# Side-chain swaps in a nanobody against a Deinococcus DUF2171 protein

The target is a DUF2171 domain-containing protein from Deinococcus.

Target sequence: MSNQEMRAMEQTLGTELRAKIVEHLPIKDLDGEHVGTVDRLEGDQIRLTKTEAMEGKDHSLKLSDVRSVDDLGVYLSKRQSELHF

Starting nanobody, numbered sequentially along the chain: QVQLQESGGGLEQPGGSLRLSCATSGVSGVLLFVGWYRQAPGKQRELVATFLLNRGTKYADFVEGRFTISRDNAKNTVYLQMNGLRPEDTAVYYCHASEYSAADDRPEHYWGQGTQVTVSS

Backbone model:
Amino acid sequence: MSNQEMRAMEQTLGTELRAKIVEHLPIKDLDGEHVGTVDRLEGDQIRLTKTEAMEGKDHSLKLSDVRSVDDLGVYLSKRQSELHF
Amino acid sequence: QVQLQESGGGLEQPGGSLRLSCATSGVSGVLLFVGWYRQAPGKQRELVATFLLNRGTKYADFVEGRFTISRDNAKNTVYLQMNGLRPEDTAVYYCHASEYSAADDRPEHYWGQGTQVTVSS
């Protein structure tokens, strides 16, 4: 992959990531268990809808915990027990 | 700030094996790429293997099944298993990451300090 092709792929991946994260997708942990639903993206945080099962005062997840995103969900690189809220 | 630290390089004979490790830390955004480049003396830096967000893995043509990229999410570590080493694999191997931050329209690139792989005939 040339440097030019790599930069084009970076732009594509970044655009797709941003577009998919704001689509209210379900969030799954490393084991596939439901964590919550995307409300919105704020900086490098994903805000969850308030009606999700997660407890705590900060209803957000770090973008750095995202392993992948497709049309069905946001998939995390950690188990729910490893997330810090 | 993303920080990348390579280890596992060394001296090998042709046909030998090495496993490189890249410990990642300080990641606040999403890694669009994370993987390995190499640079031999007098040559330009070239891709070896990388994970791509939502696209699996990509290997350079010269790898042709000899190297395997993998990762351990719990340890925030990316590996390059190098088998069938040849003298032309002699190079400094760099860990590379491209990080997307929602605050920026452009990804940021980060490089490790490199680890030397030497394959002597």

Every structure and binding effect described here is computed, and none has been measured.

## The loops beside the target's Asp44

Round 1 puts proline in place of the binder's Ala103, a CDR3 residue with no steady contact to the target. The swap is predicted to render the binder neither more nor less potent, so the starting design remains the reference, the best design so far. Proline only grazes the target's Arg18, Gly43 and Asp44, and the binder's Ser101 loses its hydrogen bond to Asp44. That bond seems dispensable.

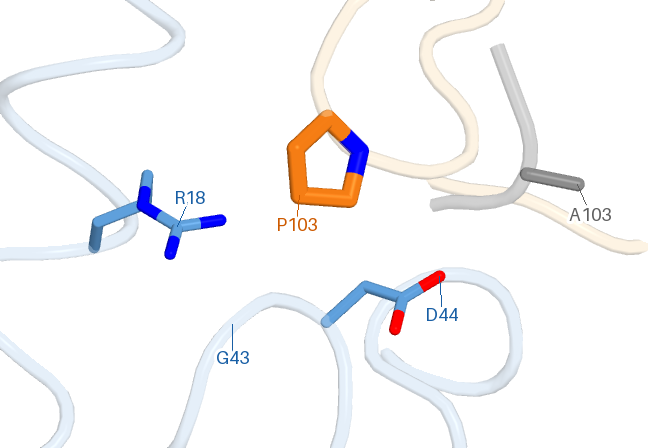
Proline in place of Ala103 near the target's Arg18, Gly43 and Asp44, with the old binder laid onto the new pose, the old side chain gray, the new one orange and target residues blue. Dashes in these pictures mark polar contacts in a single prediction; the description keeps to bonds found in a majority of the models.

In round 2, the binder is altered by arginine in place of Gly29, which in CDR1 brushes the target's Asp44, Leu63 and Ser64. Its predicted grip stays as it was. Arginine rests against Ser64 and the pose shifts: the binder's Val30 trades the target's Leu63 for Val66, while its Asn54 loses a hydrogen bond to the backbone of the target's Val69. These and other gains and losses apparently cancel.

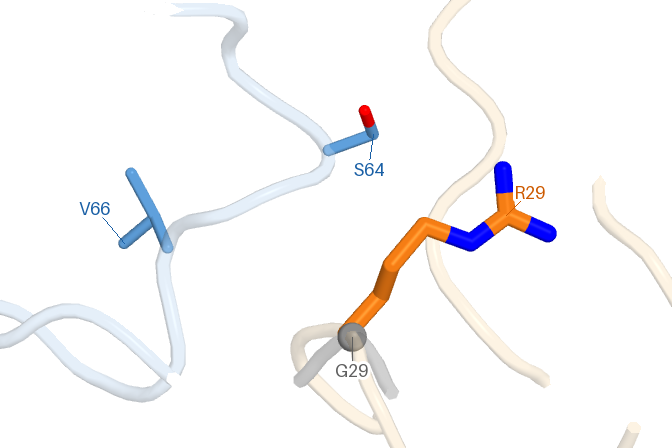
Arginine in place of Gly29 near the target's Ser64 and Val66, with the old binder laid onto the new pose.

Round 3 tries asparagine in place of Ala102, a CDR3 residue that lies against the target's Leu41 and Gly43 and bonds to Asp44 through its backbone. The prediction is that this is probably a neutral change. Asparagine keeps the backbone bond and adds a hydrogen bond to the target's Arg18, but leaves Leu41. A new polar contact may gain little when both partners could bond to water instead.

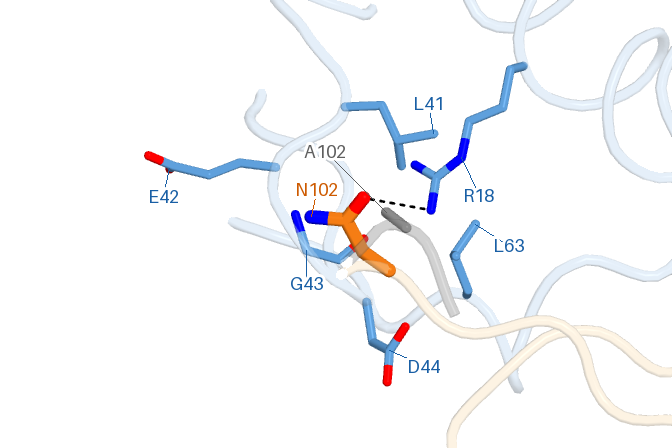
Asparagine in place of Ala102 among the target's Arg18, Leu41, Gly43 and Asp44.

## The helical face from Met6 to Arg18

Round 4 brings tyrosine in place of CDR3's Ser98, which hydrogen-bonds to the target's Glu10. After this swap, the predicted affinity is the same. The ring lies against Glu10 without the hydrogen bond, and the binder's Leu32 and Pro107 lose touch with that glutamate. Its Ser28 and Ala103 gain contacts with the target's Asp44, which may compensate.

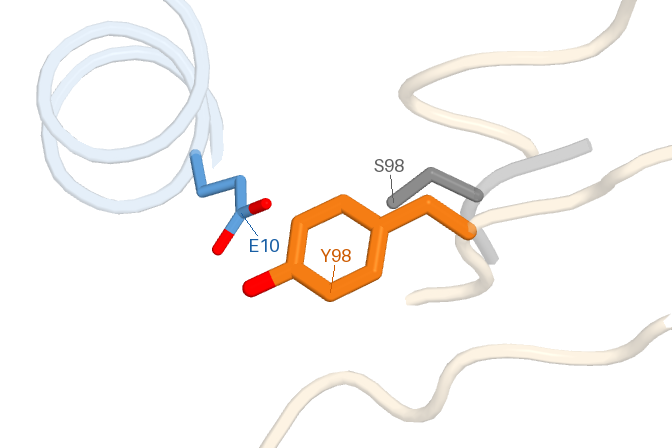
Tyrosine in place of Ser98 beside the target's Glu10.

Round 5 combines leucine in place of Phe33, valine in place of Arg55, alanine in place of Ser98 and asparagine in place of Ser101. In the reference, CDR1's Phe33 covers the target's Met6, Met9, Glu10 and Leu13, and CDR2's Arg55 touches Leu13 and forms a salt bridge with Glu16. The serines bond to the target's Glu10 and Asp44.

Together the swaps render the binder less potent in the prediction, and they are dropped. No reliable pose emerges. Removing an aromatic ring along with polar partners for the target's acids could be costly, but no single swap can be blamed.

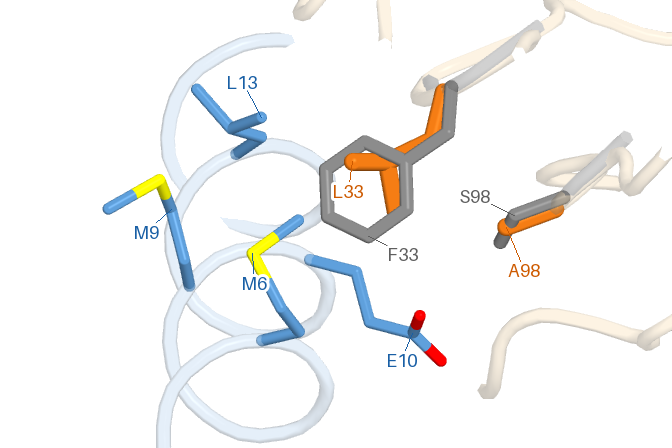
Leucine in place of Phe33 and alanine in place of Ser98, with the target's Met6, Met9, Glu10 and Leu13.

In round 6, the binder receives leucine in place of Tyr100, whose ring reaches from CDR3 to the target's Gly14, Leu17 and Arg18. Its modelled grip is unchanged. Leucine makes only glancing contact with Gly14 and Arg18, while the binder's Ala102 settles against the target's Asp44 and Ser101 loses its bond there. The ring seems less essential than its contacts suggest.

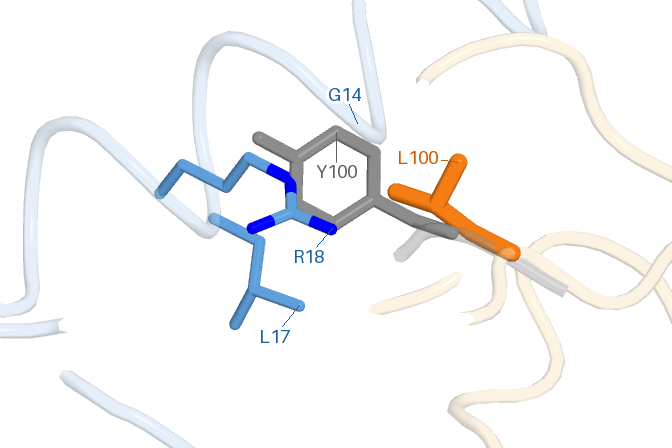
Leucine in place of Tyr100 beside the target's Gly14, Leu17 and Arg18.

Round 7 sets phenylalanine in place of both Gly29 and Tyr100, leucine in place of Phe33 and threonine in place of Ser101. Phe33 and Tyr100 lie on the target's helical face, while Gly29 and Ser101 sit by its Asp44. The result is probably a worse binder, according to the prediction, and the reference stands. The variant cannot be placed with confidence. Leucine at position 33 is shared with round 5, which makes it a suspect without establishing a cause.

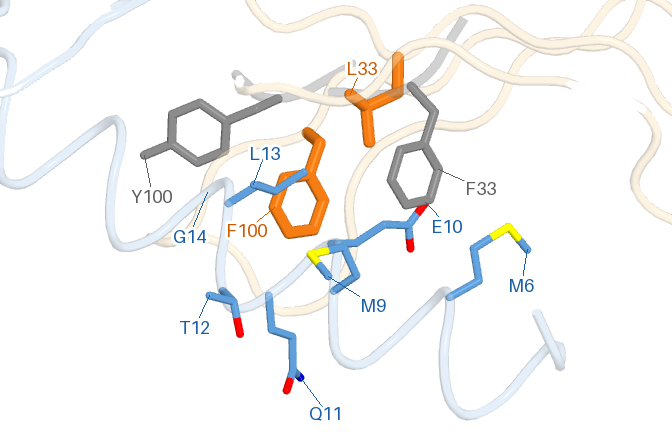
Phenylalanine in place of Tyr100 and leucine in place of Phe33, laid onto the earlier design's pose near the target's Met6, Met9, Glu10, Leu13 and Gly14.

Round 8 introduces asparagine in place of Ser28, Leu32 and Pro107, with glutamine in place of Tyr100. In CDR1, Ser28 bonds to the target's Asp44, and Leu32 lies on its Glu10, Leu13 and Gly14. In CDR3, Pro107 touches Glu10 and Tyr100 spans Gly14, Leu17 and Arg18. After these swaps, the predicted affinity is lower, and none is kept. The pose is again uncertain. Polar amides are plausibly a poor substitute for side chains that cover a partly hydrophobic helix.

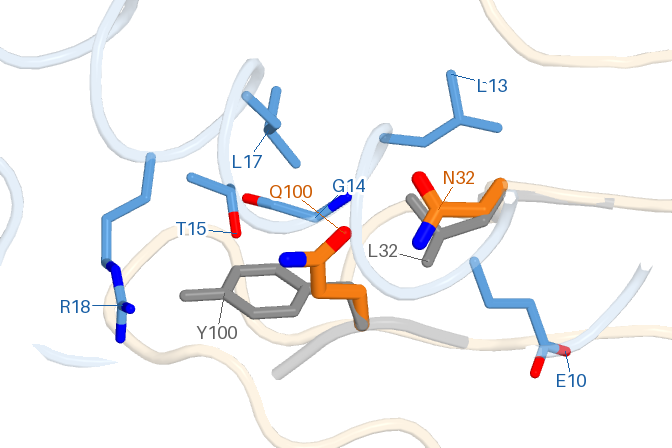
Asparagine in place of Leu32 and glutamine in place of Tyr100, laid onto the earlier design's pose near the target's Glu10, Leu13, Gly14, Leu17 and Arg18.

## Contacts with Arg18, Asp44 and Glu10

Round 9 places threonine in place of Asp105, the CDR3 residue that forms a salt bridge with the target's Arg18. This renders the binder neither more nor less potent in the model. Threonine has no charge to sustain the bridge, but the pose is too uncertain to show what happens instead.

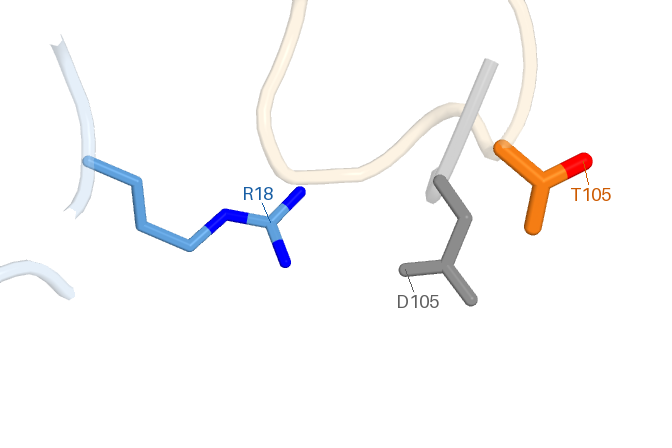
Threonine in place of Asp105, shown with the target's Arg18.

Round 10 alters the same salt-bridging position, with tyrosine in place of Asp105. The binder's predicted grip again holds level. Tyrosine lies against the target's Arg18, as aromatic rings often do with arginine. Since both uncharged replacements are tolerated, the bridge probably contributes little.

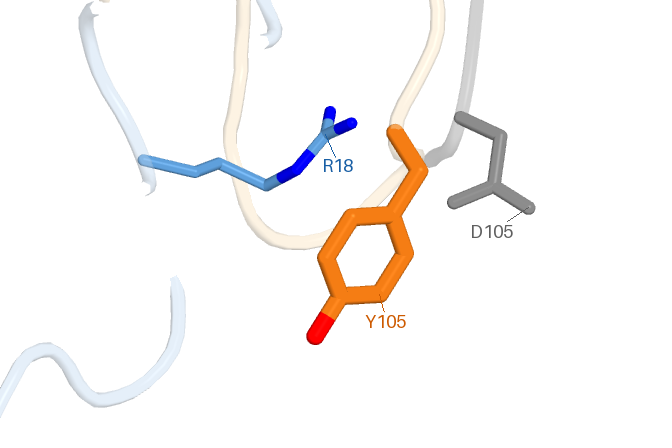
Tyrosine in place of Asp105 beside the target's Arg18.

Round 11 tests asparagine in place of Ser28 alone, at the CDR1 position that bonds to the target's Asp44. The computed verdict is a probably neutral change. Asparagine loses the bond and merely skims the target's Asp44, Leu63 and Ser64. The predicted loss in round 8 therefore more likely comes from the other swaps, or from the combination.

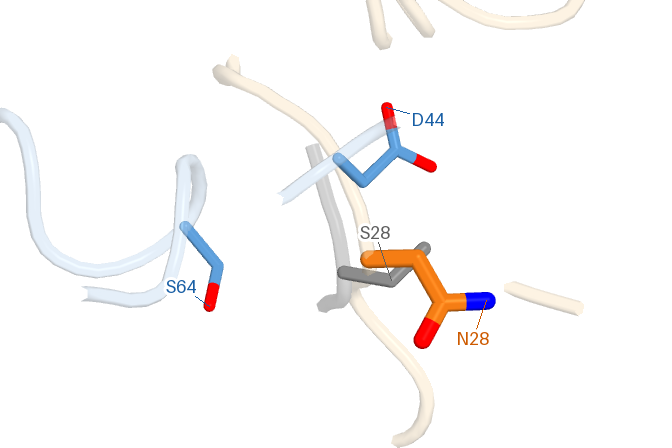
Asparagine in place of Ser28 near the target's Asp44 and Ser64.

Round 12 joins tyrosine in place of Leu32, tryptophan in place of Phe33, phenylalanine in place of Tyr100 and asparagine in place of His109. The first three line the target's helical face, and His109 in CDR3 hydrogen-bonds to its Glu10. After these swaps, the modelled affinity is lower, and the starting design is still the reference. There is no dependable pose to inspect. Larger neighbouring rings might crowd the helix, or replacing the histidine might matter, and this round cannot separate the two.

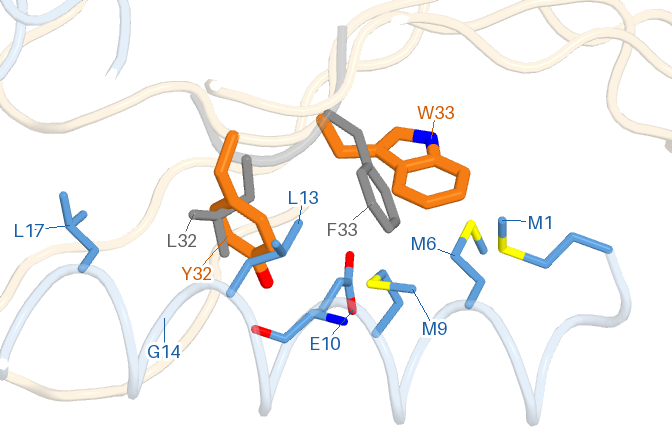
Tyrosine in place of Leu32 and tryptophan in place of Phe33, laid onto the earlier design's pose near the target's Met6, Met9, Glu10, Leu13 and Gly14.

## The patch around Leu17, Leu63 and Val66

Round 13 puts tryptophan in place of Leu53, a CDR2 residue resting on the target's Leu17. The swap is predicted to render the binder more potent, and this variant becomes the reference. Tryptophan keeps Leu17, reaches the target's Val69 and hydrogen-bonds to the backbone of Val66. Elsewhere, the binder's Ala102 gains a backbone bond to the target's Arg18, and Leu32 leaves Gly14. The indole likely suits this spot because it offers a broad nonpolar face together with a hydrogen-bond donor.

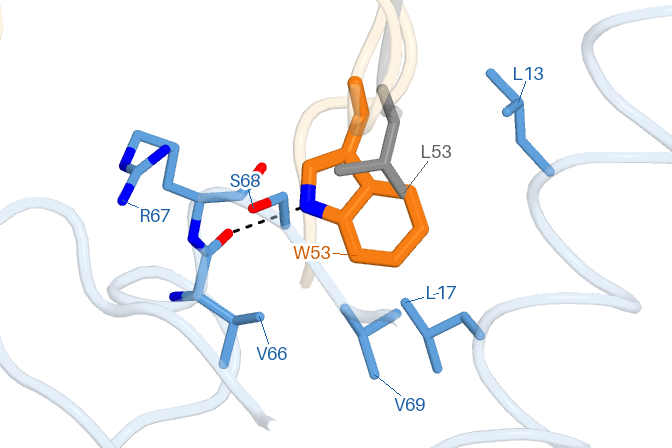
Tryptophan in place of Leu53 among the target's Leu17, Val66 and Val69.

In round 14, the binder is altered by isoleucine in place of Val30, lysine in place of Arg55, arginine in place of Lys58 and methionine in place of Ala102. Val30 touches the target's Leu17 and Leu63, Arg55 its Leu13 and Glu16, and Lys58 its Met1. Ala102 lies on Leu41, with backbone bonds to Arg18 and Asp44.

The predicted grip loosens, so the swaps are set aside. Isoleucine keeps valine's contacts, but lysine loses the Glu16 salt bridge and arginine hardly reaches Met1. Methionine spreads over the target's Leu17, Arg18, Leu41 and Leu63, while the binder's Tyr100 leaves Leu17. Either the lost bridge or crowding by methionine could be responsible.

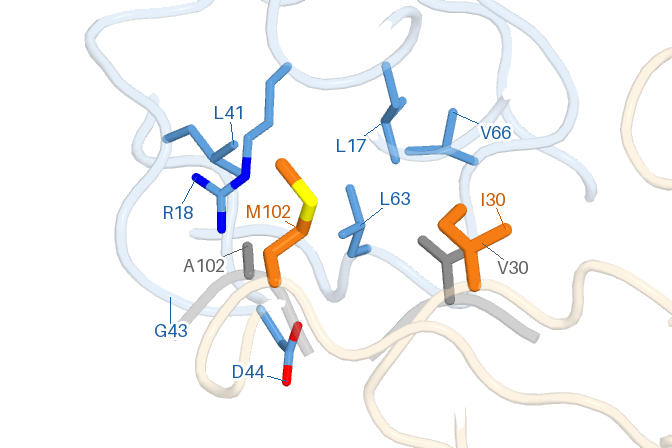
Methionine in place of Ala102 and isoleucine in place of Val30, near the target's Leu17, Arg18, Leu41 and Leu63.

Round 15 tries valine in place of Ala102, the residue beside the target's Leu41 whose backbone bonds to Arg18 and Asp44. The prediction marks this as probably a better binder, and it becomes the reference. Valine keeps those bonds and nestles against the target's Arg18, Gly43 and Leu63 instead of Leu41. A compact nonpolar branch may fill this space better than polar asparagine or long methionine, although those were tried in different backgrounds.

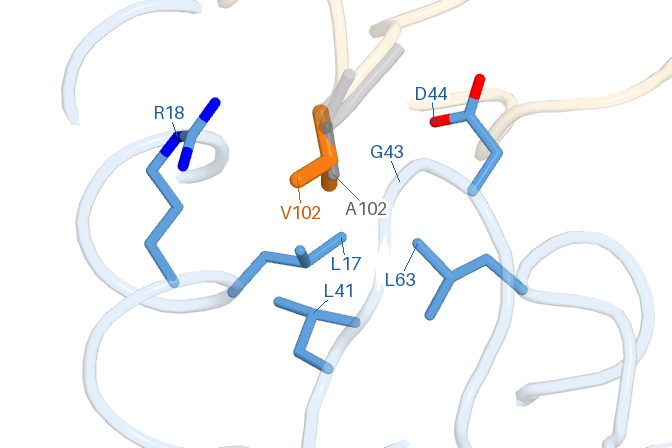
Valine in place of Ala102 among the target's Arg18, Gly43, Asp44 and Leu63.

Round 16 combines isoleucine in place of Val30, leucine in place of Glu99, and glycine in place of both Ser101 and Arg106. Val30 lies on the target's Leu17 and Leu63, and Ser101 bonds to its Asp44. Glu99 and Arg106, both in CDR3, have no steady target contact. After these swaps, the predicted affinity is higher, and all four pass into the reference.

The pose shifts. Ile30 touches the target's Leu17 and Val66, and Gly101 forms a backbone-to-backbone bond with its Ser64, while Leu99 and Gly106 still make no steady contact. The binder's Trp53 exchanges the target's Val66 and Val69 for Glu16 and Lys20, its Leu52 reaches Leu13, and its Leu32 leaves Glu10. The glycines may let CDR3 settle differently, but the credit belongs to the set.

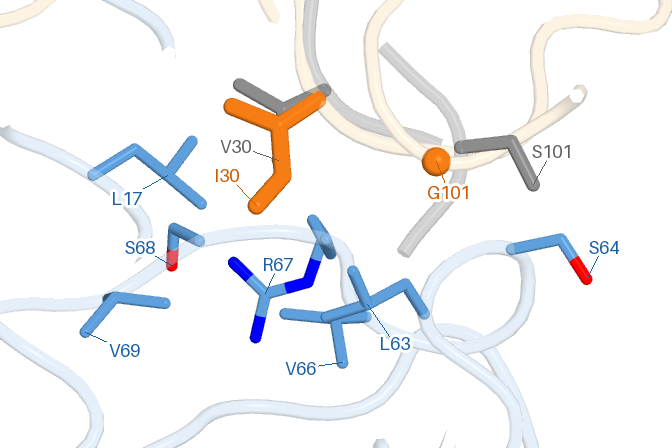
Isoleucine in place of Val30 and glycine in place of Ser101 near the target's Leu17, Leu63, Ser64 and Val66, with the old binder laid onto the new pose.

## Beside the helix-facing residues of CDR1 and CDR3

Round 17 brings phenylalanine in place of Leu31, a CDR1 residue without a steady target contact. This renders the binder more potent in the prediction, and the swap joins the reference. Phenylalanine makes no steady contact either, though the neighbouring Leu32 regains the target's Gly14. The contacts explain little here, and the ring may act by supporting the loop's shape.

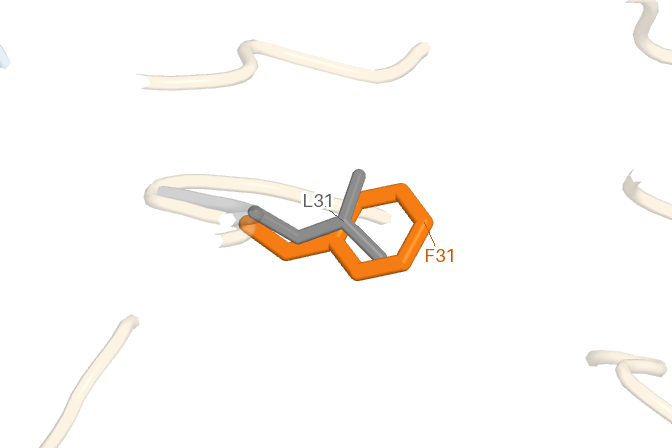
Phenylalanine in place of Leu31, with no target residue close enough to be drawn.

In round 18, the binder is altered by tyrosine in place of His109, which lies against the target's Glu10 and hydrogen-bonds to it. Its predicted grip loosens sharply, and histidine stays. Tyrosine touches the target's Arg7 and Glu10 but makes no hydrogen bond, and the binder's Phe33 loses the target's Met9 and Leu13. The longer ring probably both sacrifices the bond and disturbs the packing along the helix.

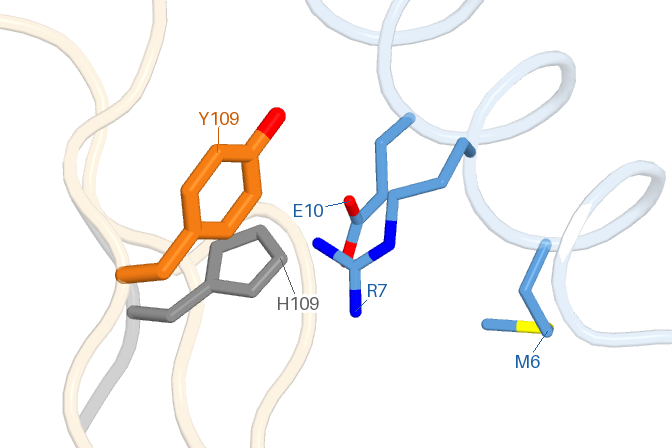
Tyrosine in place of His109 beside the target's Met6, Arg7 and Glu10.

## The whole interface

The best design is the reference from round 17, which is predicted to bind far better than the start and has a confidently modelled interface. It carries Ile30, Phe31, Trp53, Leu99, Gly101, Val102 and Gly106.

Its sequence: QVQLQESGGGLEQPGGSLRLSCATSGVSGIFLFVGWYRQAPGKQRELVATFLWNRGTKYADFVEGRFTISRDNAKNTVYLQMNGLRPEDTAVYYCHASLYGVADDGPEHYWGQGTQVTVSS

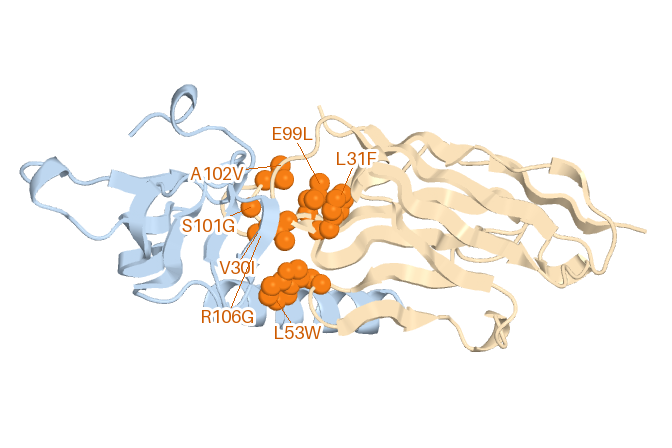
The whole final complex, with the target pale blue, the binder pale orange and the side chains that differ from the start as orange spheres.

The predictions favor nonpolar cover along the target's helical face. The binder's Phe33 lies over Met6, Met9, Glu10 and Leu13, assisted by Leu32 and Leu52, while Ile30, Trp53 and Tyr100 gather around the target's Leu17. Position 53 prefers a large aromatic to leucine. Compact valine at 102 and phenylalanine at 31 also help, though neither has a steady target contact in the final model.

Among the polar contacts, the predictions most clearly favor histidine at 109, bonded to the target's Glu10. Arginine at 55, paired with the target's Glu16, and glycine at 101, whose backbone meets Ser64, are worth keeping, though neither was tested alone. The starting binder's side-chain bonds to Asp44 and its salt bridge to Arg18 appear negotiable.

The clearest thing to avoid is tyrosine at 109. Swaps at Leu32 and Phe33 also call for caution, since every combination that changed either was predicted to bind worse, though other swaps always came with them.